# Nanobody substitutions against a bacterial glutaredoxin domain-containing protein

The target is a glutaredoxin domain-containing protein from bacteria: MGIVKIFYKDDCPMCPMAKQLKDHLREKNVAVDDFNVGTTEGLAEATFYRVMALPTILVEDEAENSLGEWRGNVPHIDEVLSAVHSA

The starting nanobody, numbered sequentially rather than by an antibody scheme, is: QVQLVESGGALVQPGGSLRLSCAASGFTSGIASMRWYRQAPGKEREWVAGIKLASGITSYEDSVEGRFTISRDDARNTVYLQMNSLKPEDTAVYYCAAVKYESGRLRHDYWGQGTQVTVSS

Predicted complex (target, then binder):
């Protein structure tokens, strides 16, 4: 079962769409962790994944193997759900 | 609970080497990765190196690649950071962190208390 990570910051023009995606995923009981890269913890996580564009959405399994990624864009929820269920 | 304890921080001359250790204890099943971060005075905490425990894949921040090596001792739930060719800009508190899968989530809130590395002539 995949786990979703969403990287964002305040005043990011495309990040409201990522927030909508987050809310819809949580309504479907998908685990979503979000990371504000303007914070110490969020930036630390972003550097681990070499996040260079916002928003960034990653899907990983329980061992942090990648199941999908979208950097600098927000995918349709069906693409994310497909990655979440691919594990 | 997982407890993380760092050790090995010291004062060292430029060009020198140190080996940091991070021992994990308590409920350690489900740890997906262990990572080293550092925080220099007046700067943000930054990621340094990481190892994914299932695959053994390691990764490094650009400024330390080639000088630092992360490794693990499977038998002791311990990871190491071998730091070679140390420079004054490596001076920081070094933190060990763990990402643990539990209850259907990856938890990112397991940190050690840090160990001080000072590189100065």
């Amino acid at each position: 079962m995949g786990i979703v990570k969403i990287f964002y910051k305040d005043d990011c023009p495309m990040c409201p769409m990522a927030k909508q995606l987050k809310d819809h995923l949580r309504e479907k009981n998908v685990a979503v962790d979000d990371f504000n890269v303007g914070t110490t913890e969020g930036l630390a996580e972003a550097t681990f994944y070499r996040v260079m564009a916002l928003p960034t959405i990653l899907v990983e399994d329980e061992a942090e193997n990648s199941l999908g990624e979208w950097r600098g864009n927000v995918p349709h929820i069906d693409e994310v759900l497909s990655a979440v269920h691919s594990a | 609970q997982v407890q993380l304890v760092e050790s090995g921080g010291a004062l060292v001359q430029p060009g020198g080497s140190l080996r940091l250790s991070c021992a994990a204890s308590g409920f350690t099943s489900g740890i997906a990765s262990m990572r080293w971060y550092r925080q220099a005075p007046g700067k943000e905490r930054e990621w340094v190196a990481g190892i994914k425990l299932a695959s053994g894949i390691t990764s490094y921040e650009d400024s330390v690649e080639g000088r630092f090596t992360i490794s693990r001792d499977d038998a002791r739930n311990t990871v190491y950071l071998q730091m070679n060719s140390l420079k004054p800009e490596d001076t920081a508190v070094y933190y060990c962190a763990a990402v643990k899968y539990e209850s259907g989530r990856l938890r990112h809130d397991y940190w050690g208390q840090g160990t001080q590395v000072t590189v100065s002539s």

All structures and outcomes here come from computation, not from experiment.

## R35→Y

R35, in the binder's CDR1, forms salt bridges with target E45 and E64 and rests against target F48, although it lies near the positive target K5. Replacing it with tyrosine is expected to hurt. The variant cannot be placed reliably on the target, plausibly because a neutral ring cannot stand in for the charge pairing. The starting design remains the template.

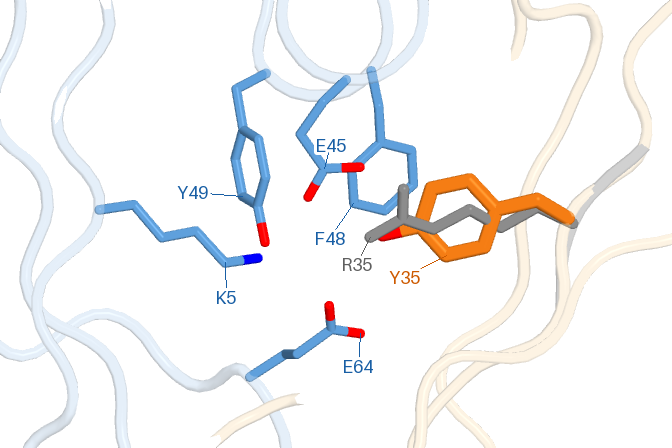
R35→Y laid onto the template's pose, with the old side chain gray, the new one orange, and target K5, E45, F48, Y49 and E64 blue. In every panel, a dashed line is a polar contact in that particular model; the text counts only contacts that most of the models share.

## K52→R

In CDR2, K52 lies against target E64 and hydrogen-bonds to its backbone. Arginine is expected to make little difference, so the template keeps lysine. R52 contacts target F48 instead, perhaps an even trade that preserves the positive charge.

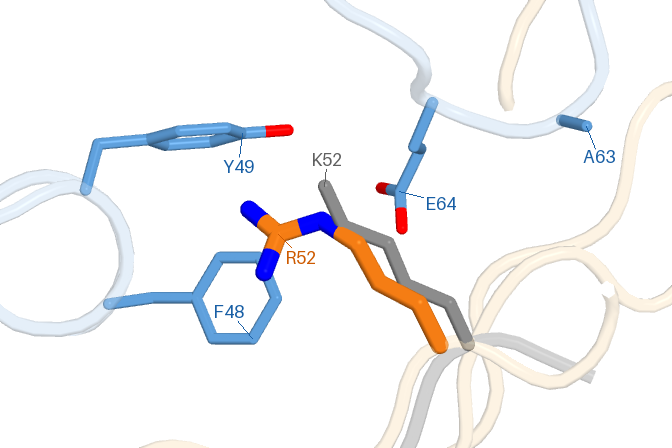
K52→R beside target F48, Y49, A63 and E64.

## R105→T

R105 in CDR3 only grazes target D33. With threonine, predicted binding stays about the same, and the substitution is not kept. T105 hydrogen-bonds to target D33, but that bond may do little more than replace one with water.

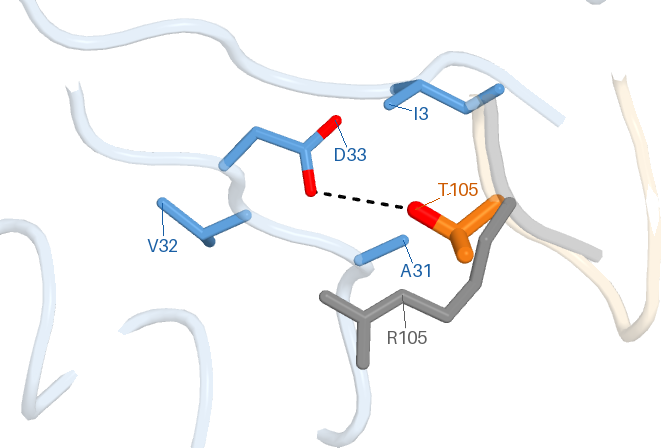
R105→T with target I3, A31, V32 and D33.

## A32→Y

The small A32 of CDR1 sits against target A63 and E64. A tyrosine here is expected to hurt. No dependable binding arrangement emerges, which suggests that the ring is too large for a space that suits a methyl group.

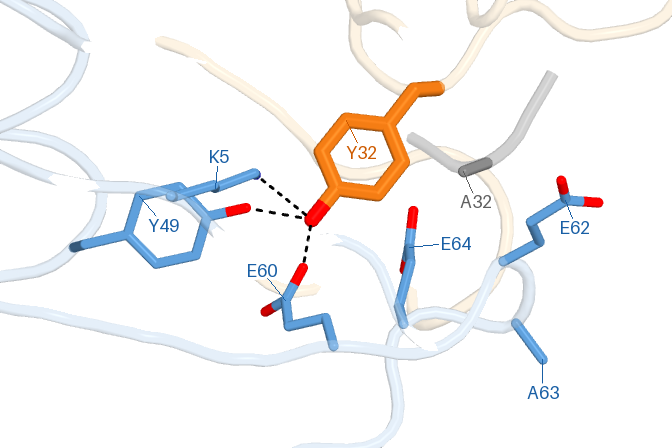
A32→Y near target E62, A63 and E64.

## L106→Y

L106 in CDR3 touches target I3 and E64. The change to tyrosine is expected to help, and this variant becomes the template. Y106 keeps those neighbours, reaches target K5 and hydrogen-bonds to the backbone of target D61. Its broad ring and polar tip probably outweigh the contacts lost elsewhere, between binder Y37 and target A44 and between binder V99 and target E64.

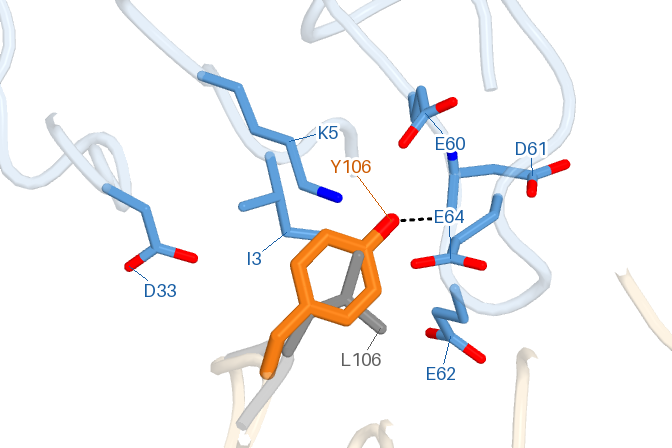
L106→Y among target I3, K5, D61 and E64.

## Y101→K

Also in CDR3, Y101 leans on target I3 and E62. Lysine in its place is expected to hurt. K101 gives up those contacts and brings positive charge near target K5, as does binder R107, which gains a salt bridge to target E45. Binder Y106 also leaves target I3, K5 and D61. Lost packing and charge repulsion are likely causes.

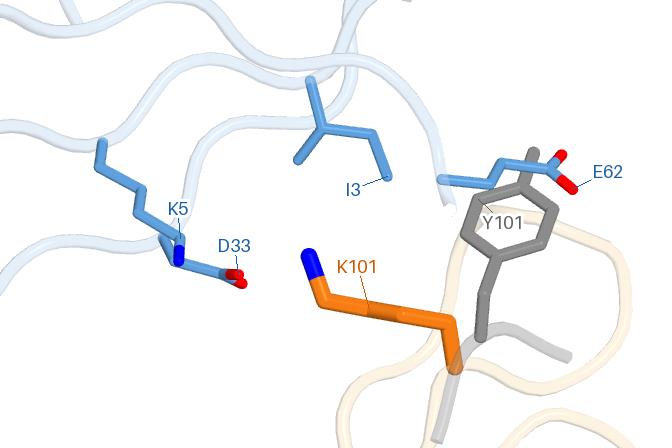
Y101→K with target I3, K5, D33 and E62.

## R35→N

Asparagine replaces the CDR1 arginine that pairs with target E45 and E64 and contacts target F48. This is expected to hurt. N35 merely brushes F48, and binder E44 loses its hydrogen bond to target T40. Polarity alone seems insufficient without arginine's reach and charge.

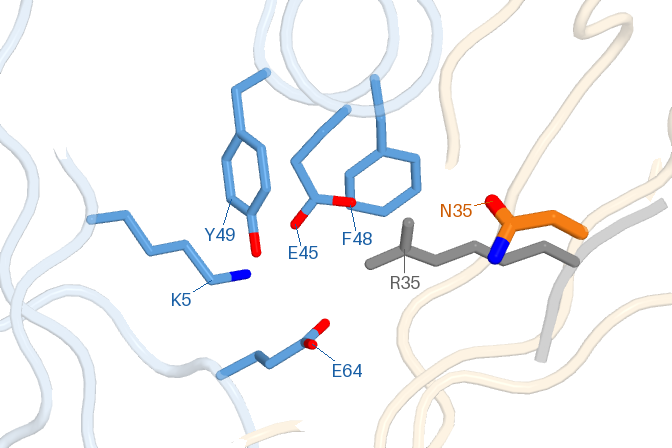
R35→N near target E45, F48 and E64.

## K52→R alongside Y106

In the current template, binder K52 contacts target F48, Y49 and E64, bonds to the E64 backbone and forms a salt bridge with target E60. Here arginine is expected to hurt. R52 retains only the backbone hydrogen bond. The same substitution is neutral in the starting design, probably because lysine has less to lose there.

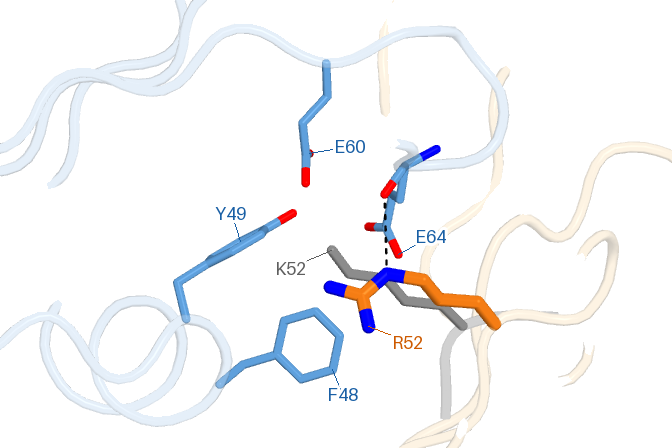
K52→R beside target F48, Y49, E60 and E64.

## R35→L

This variant puts hydrophobic leucine where binder R35 meets target E45, F48 and E64. The substitution is expected to hurt. L35 only skims target A44, and the binder shifts, pulling its A32 and S33 off the target's A63–E64 loop. Binder K52 takes over the salt bridges to E45 and E64, near target K5, suggesting that these glutamates favor a positive partner.

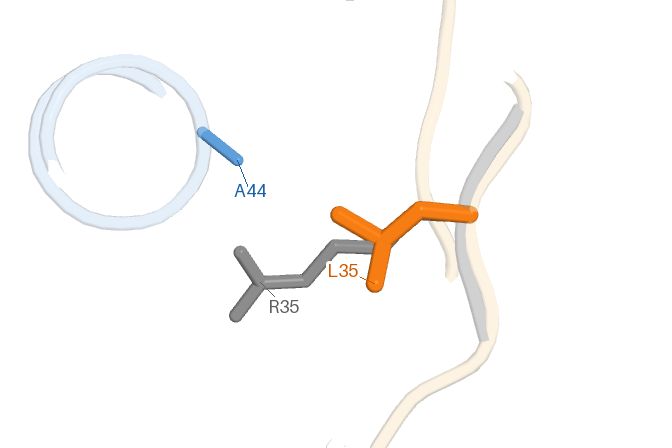
R35→L near target A44, with the old binder laid onto the new pose.

## R105→L

In this template, R105 of CDR3 has no consistent contact with the target. Leucine is expected to hurt. Yet L105 meets target A31, binder Y37 regains target A44, and binder Y60 and D62 engage target R50. These gains do not explain the result.

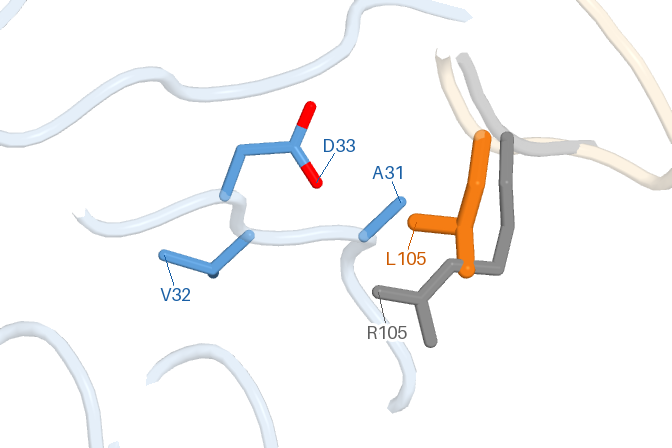
R105→L with target A31, V32 and D33.

## A54→I

A54 in CDR2 makes glancing contact with target A63. Enlarging it to isoleucine is expected to hurt. I54 sits more fully against A63, so the contacts offer no clear cause, though a branched side chain may suit the binder's loop poorly.

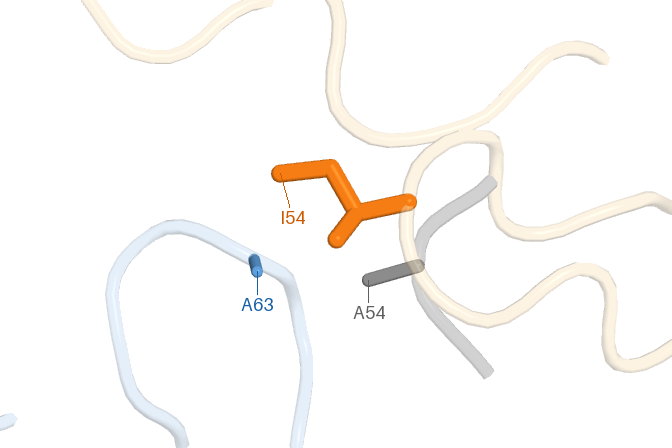
A54→I beside target A63.

## K52→E

Glutamate reverses the charge of binder K52, which pairs with target E60 and touches target F48, Y49 and E64. It is expected to hurt severely. The variant has no reliable modelled placement, most likely because an attraction to the target's acidic patch becomes a repulsion.

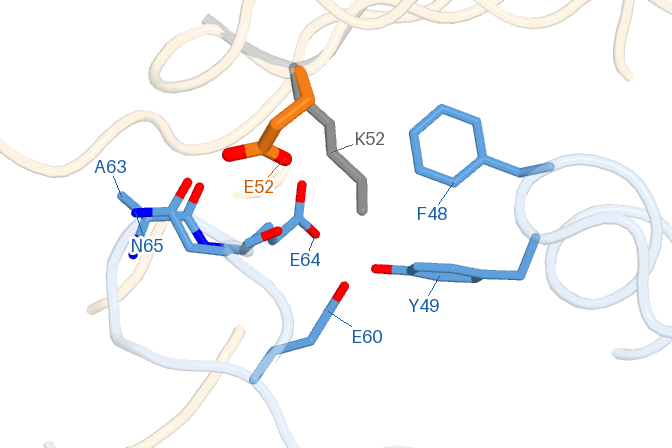
K52→E laid onto the template's pose, near target F48, Y49, E60 and E64.

## G50→I

G50 in CDR2 is just within reach of target F48. Adding an isoleucine side chain is expected to hurt. I50 presses against F48 and the binder shifts. Its K52 bonds to target Y49 but approaches target K5, and its A54 meets target A63, while its A32 and S33 lose the target's A63–E64 loop. The extra bulk appears to lever CDR1 away.

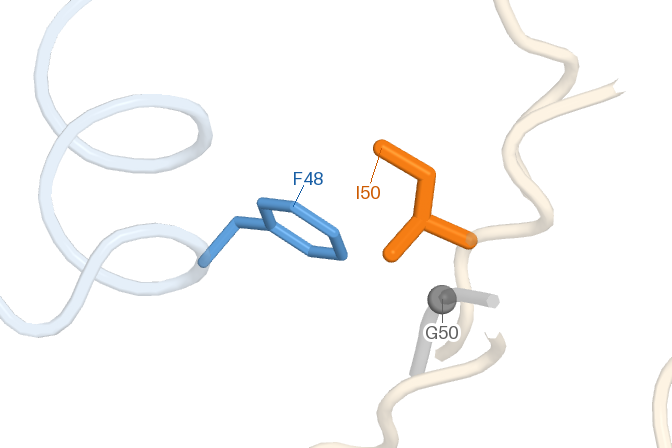
G50→I beside target F48.

## H108→R

H108 in CDR3 makes only light contact with target D33, F35 and E45. Arginine is expected to help, and it joins Y106 in the template. R108 forms salt bridges with D33 and E45 and lies against F35. A longer, reliably charged side chain probably gains enough from these acids to offset its closeness to target K5.

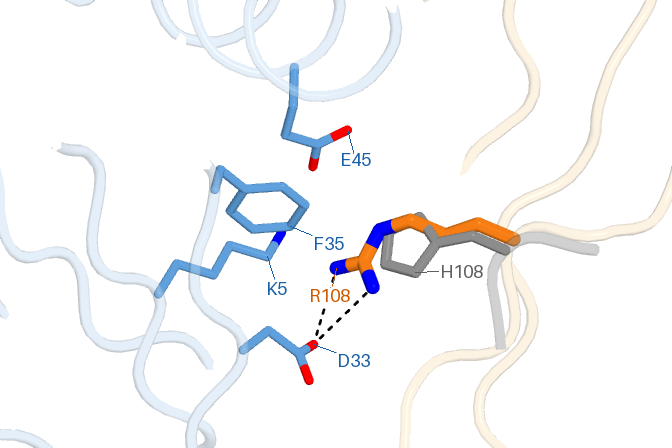
H108→R among target K5, D33, F35 and E45.

## R105→G

Binder R105 now brushes target A31, V32 and D33. Removing its side chain is expected to help, so glycine enters the template. G105 lightly touches target I3, A31 and E62, and other CDR3 contacts change. Binder Y101 gains a hydrogen bond to target K5 and contact with target E64, binder R107 nears K5, and binder Y106 releases target I3, K5 and D61. Glycine may give the loop a freedom that threonine and leucine, tried on earlier templates, cannot.

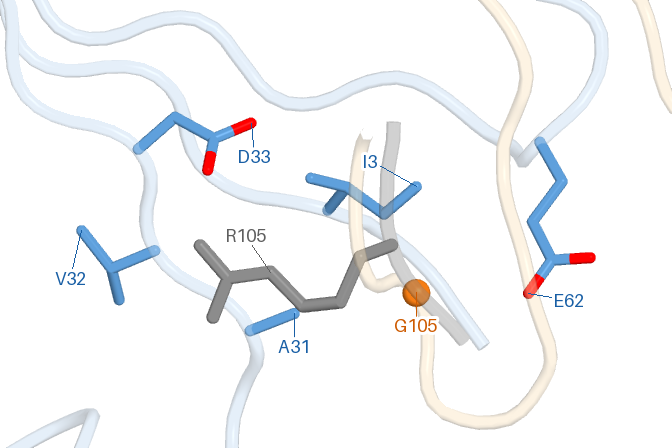
R105→G with target I3, A31, V32, D33 and E62.

## K52→Y

Binder K52 still pairs with target E60, rests on target E64 and bonds to its backbone. Exchanging it for tyrosine is expected to hurt. Y52 touches target F48 and E64 but makes neither polar link, and binder E65 loses its salt bridge to target R50. Aromatic contact seems a poor substitute for lysine's charged tip.

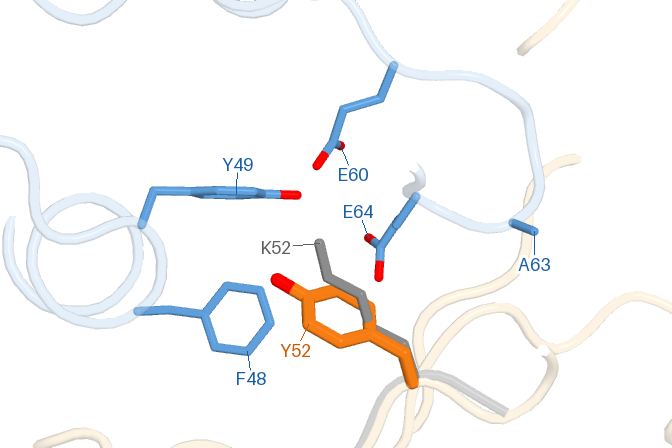
K52→Y near target F48, Y49, E60 and E64.

## The final design

The best design carries L106→Y, H108→R and R105→G, has a confidently modelled interface, and is predicted to bind far better than the start: QVQLVESGGALVQPGGSLRLSCAASGFTSGIASMRWYRQAPGKEREWVAGIKLASGITSYEDSVEGRFTISRDDARNTVYLQMNSLKPEDTAVYYCAAVKYESGGYRRDYWGQGTQVTVSS

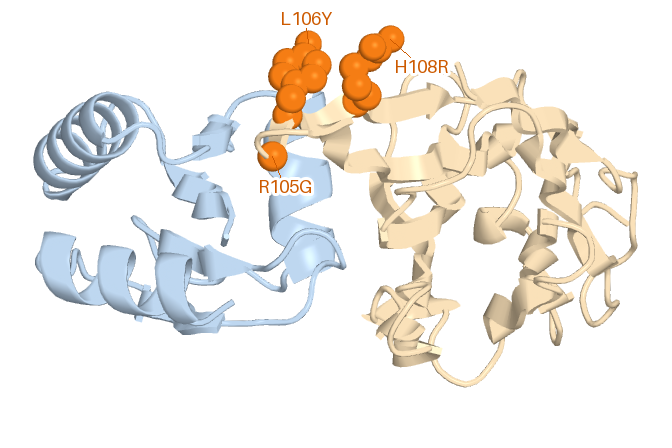
The final complex, with the target pale blue, the binder pale orange and the substituted side chains as orange spheres.

## What this target wants from a binder

The predictions favor well-placed positive side chains facing the target's acids: binder R35 against target E45 and E64, and binder K52 against target E60. Around them, binder A32 and S33 hold the target's A63–E64 loop. The framework contributes too, with aromatic W47 on target T47 and F48, Y37 on target A44, E44 and R45 at target T40 and E41, and acidic D62 and E65 paired with target R50.

In CDR3, the predictions favor tyrosines at 101 and 106, glycine at 105 and arginine at 108. Y106 and R108 are each expected to help when introduced, but the loop's main contacts in the final model come from Y101, against target I3, K5, E62 and E64, and from R107, paired with target E45.

The predictions argue against removing the positive charge at binder positions 35 and 52, and especially against reversing it at 52. They also disfavor lysine at 101, leucine at 105, and bulk at 32, 50 or 54, where small residues fare better even when a larger one adds contact.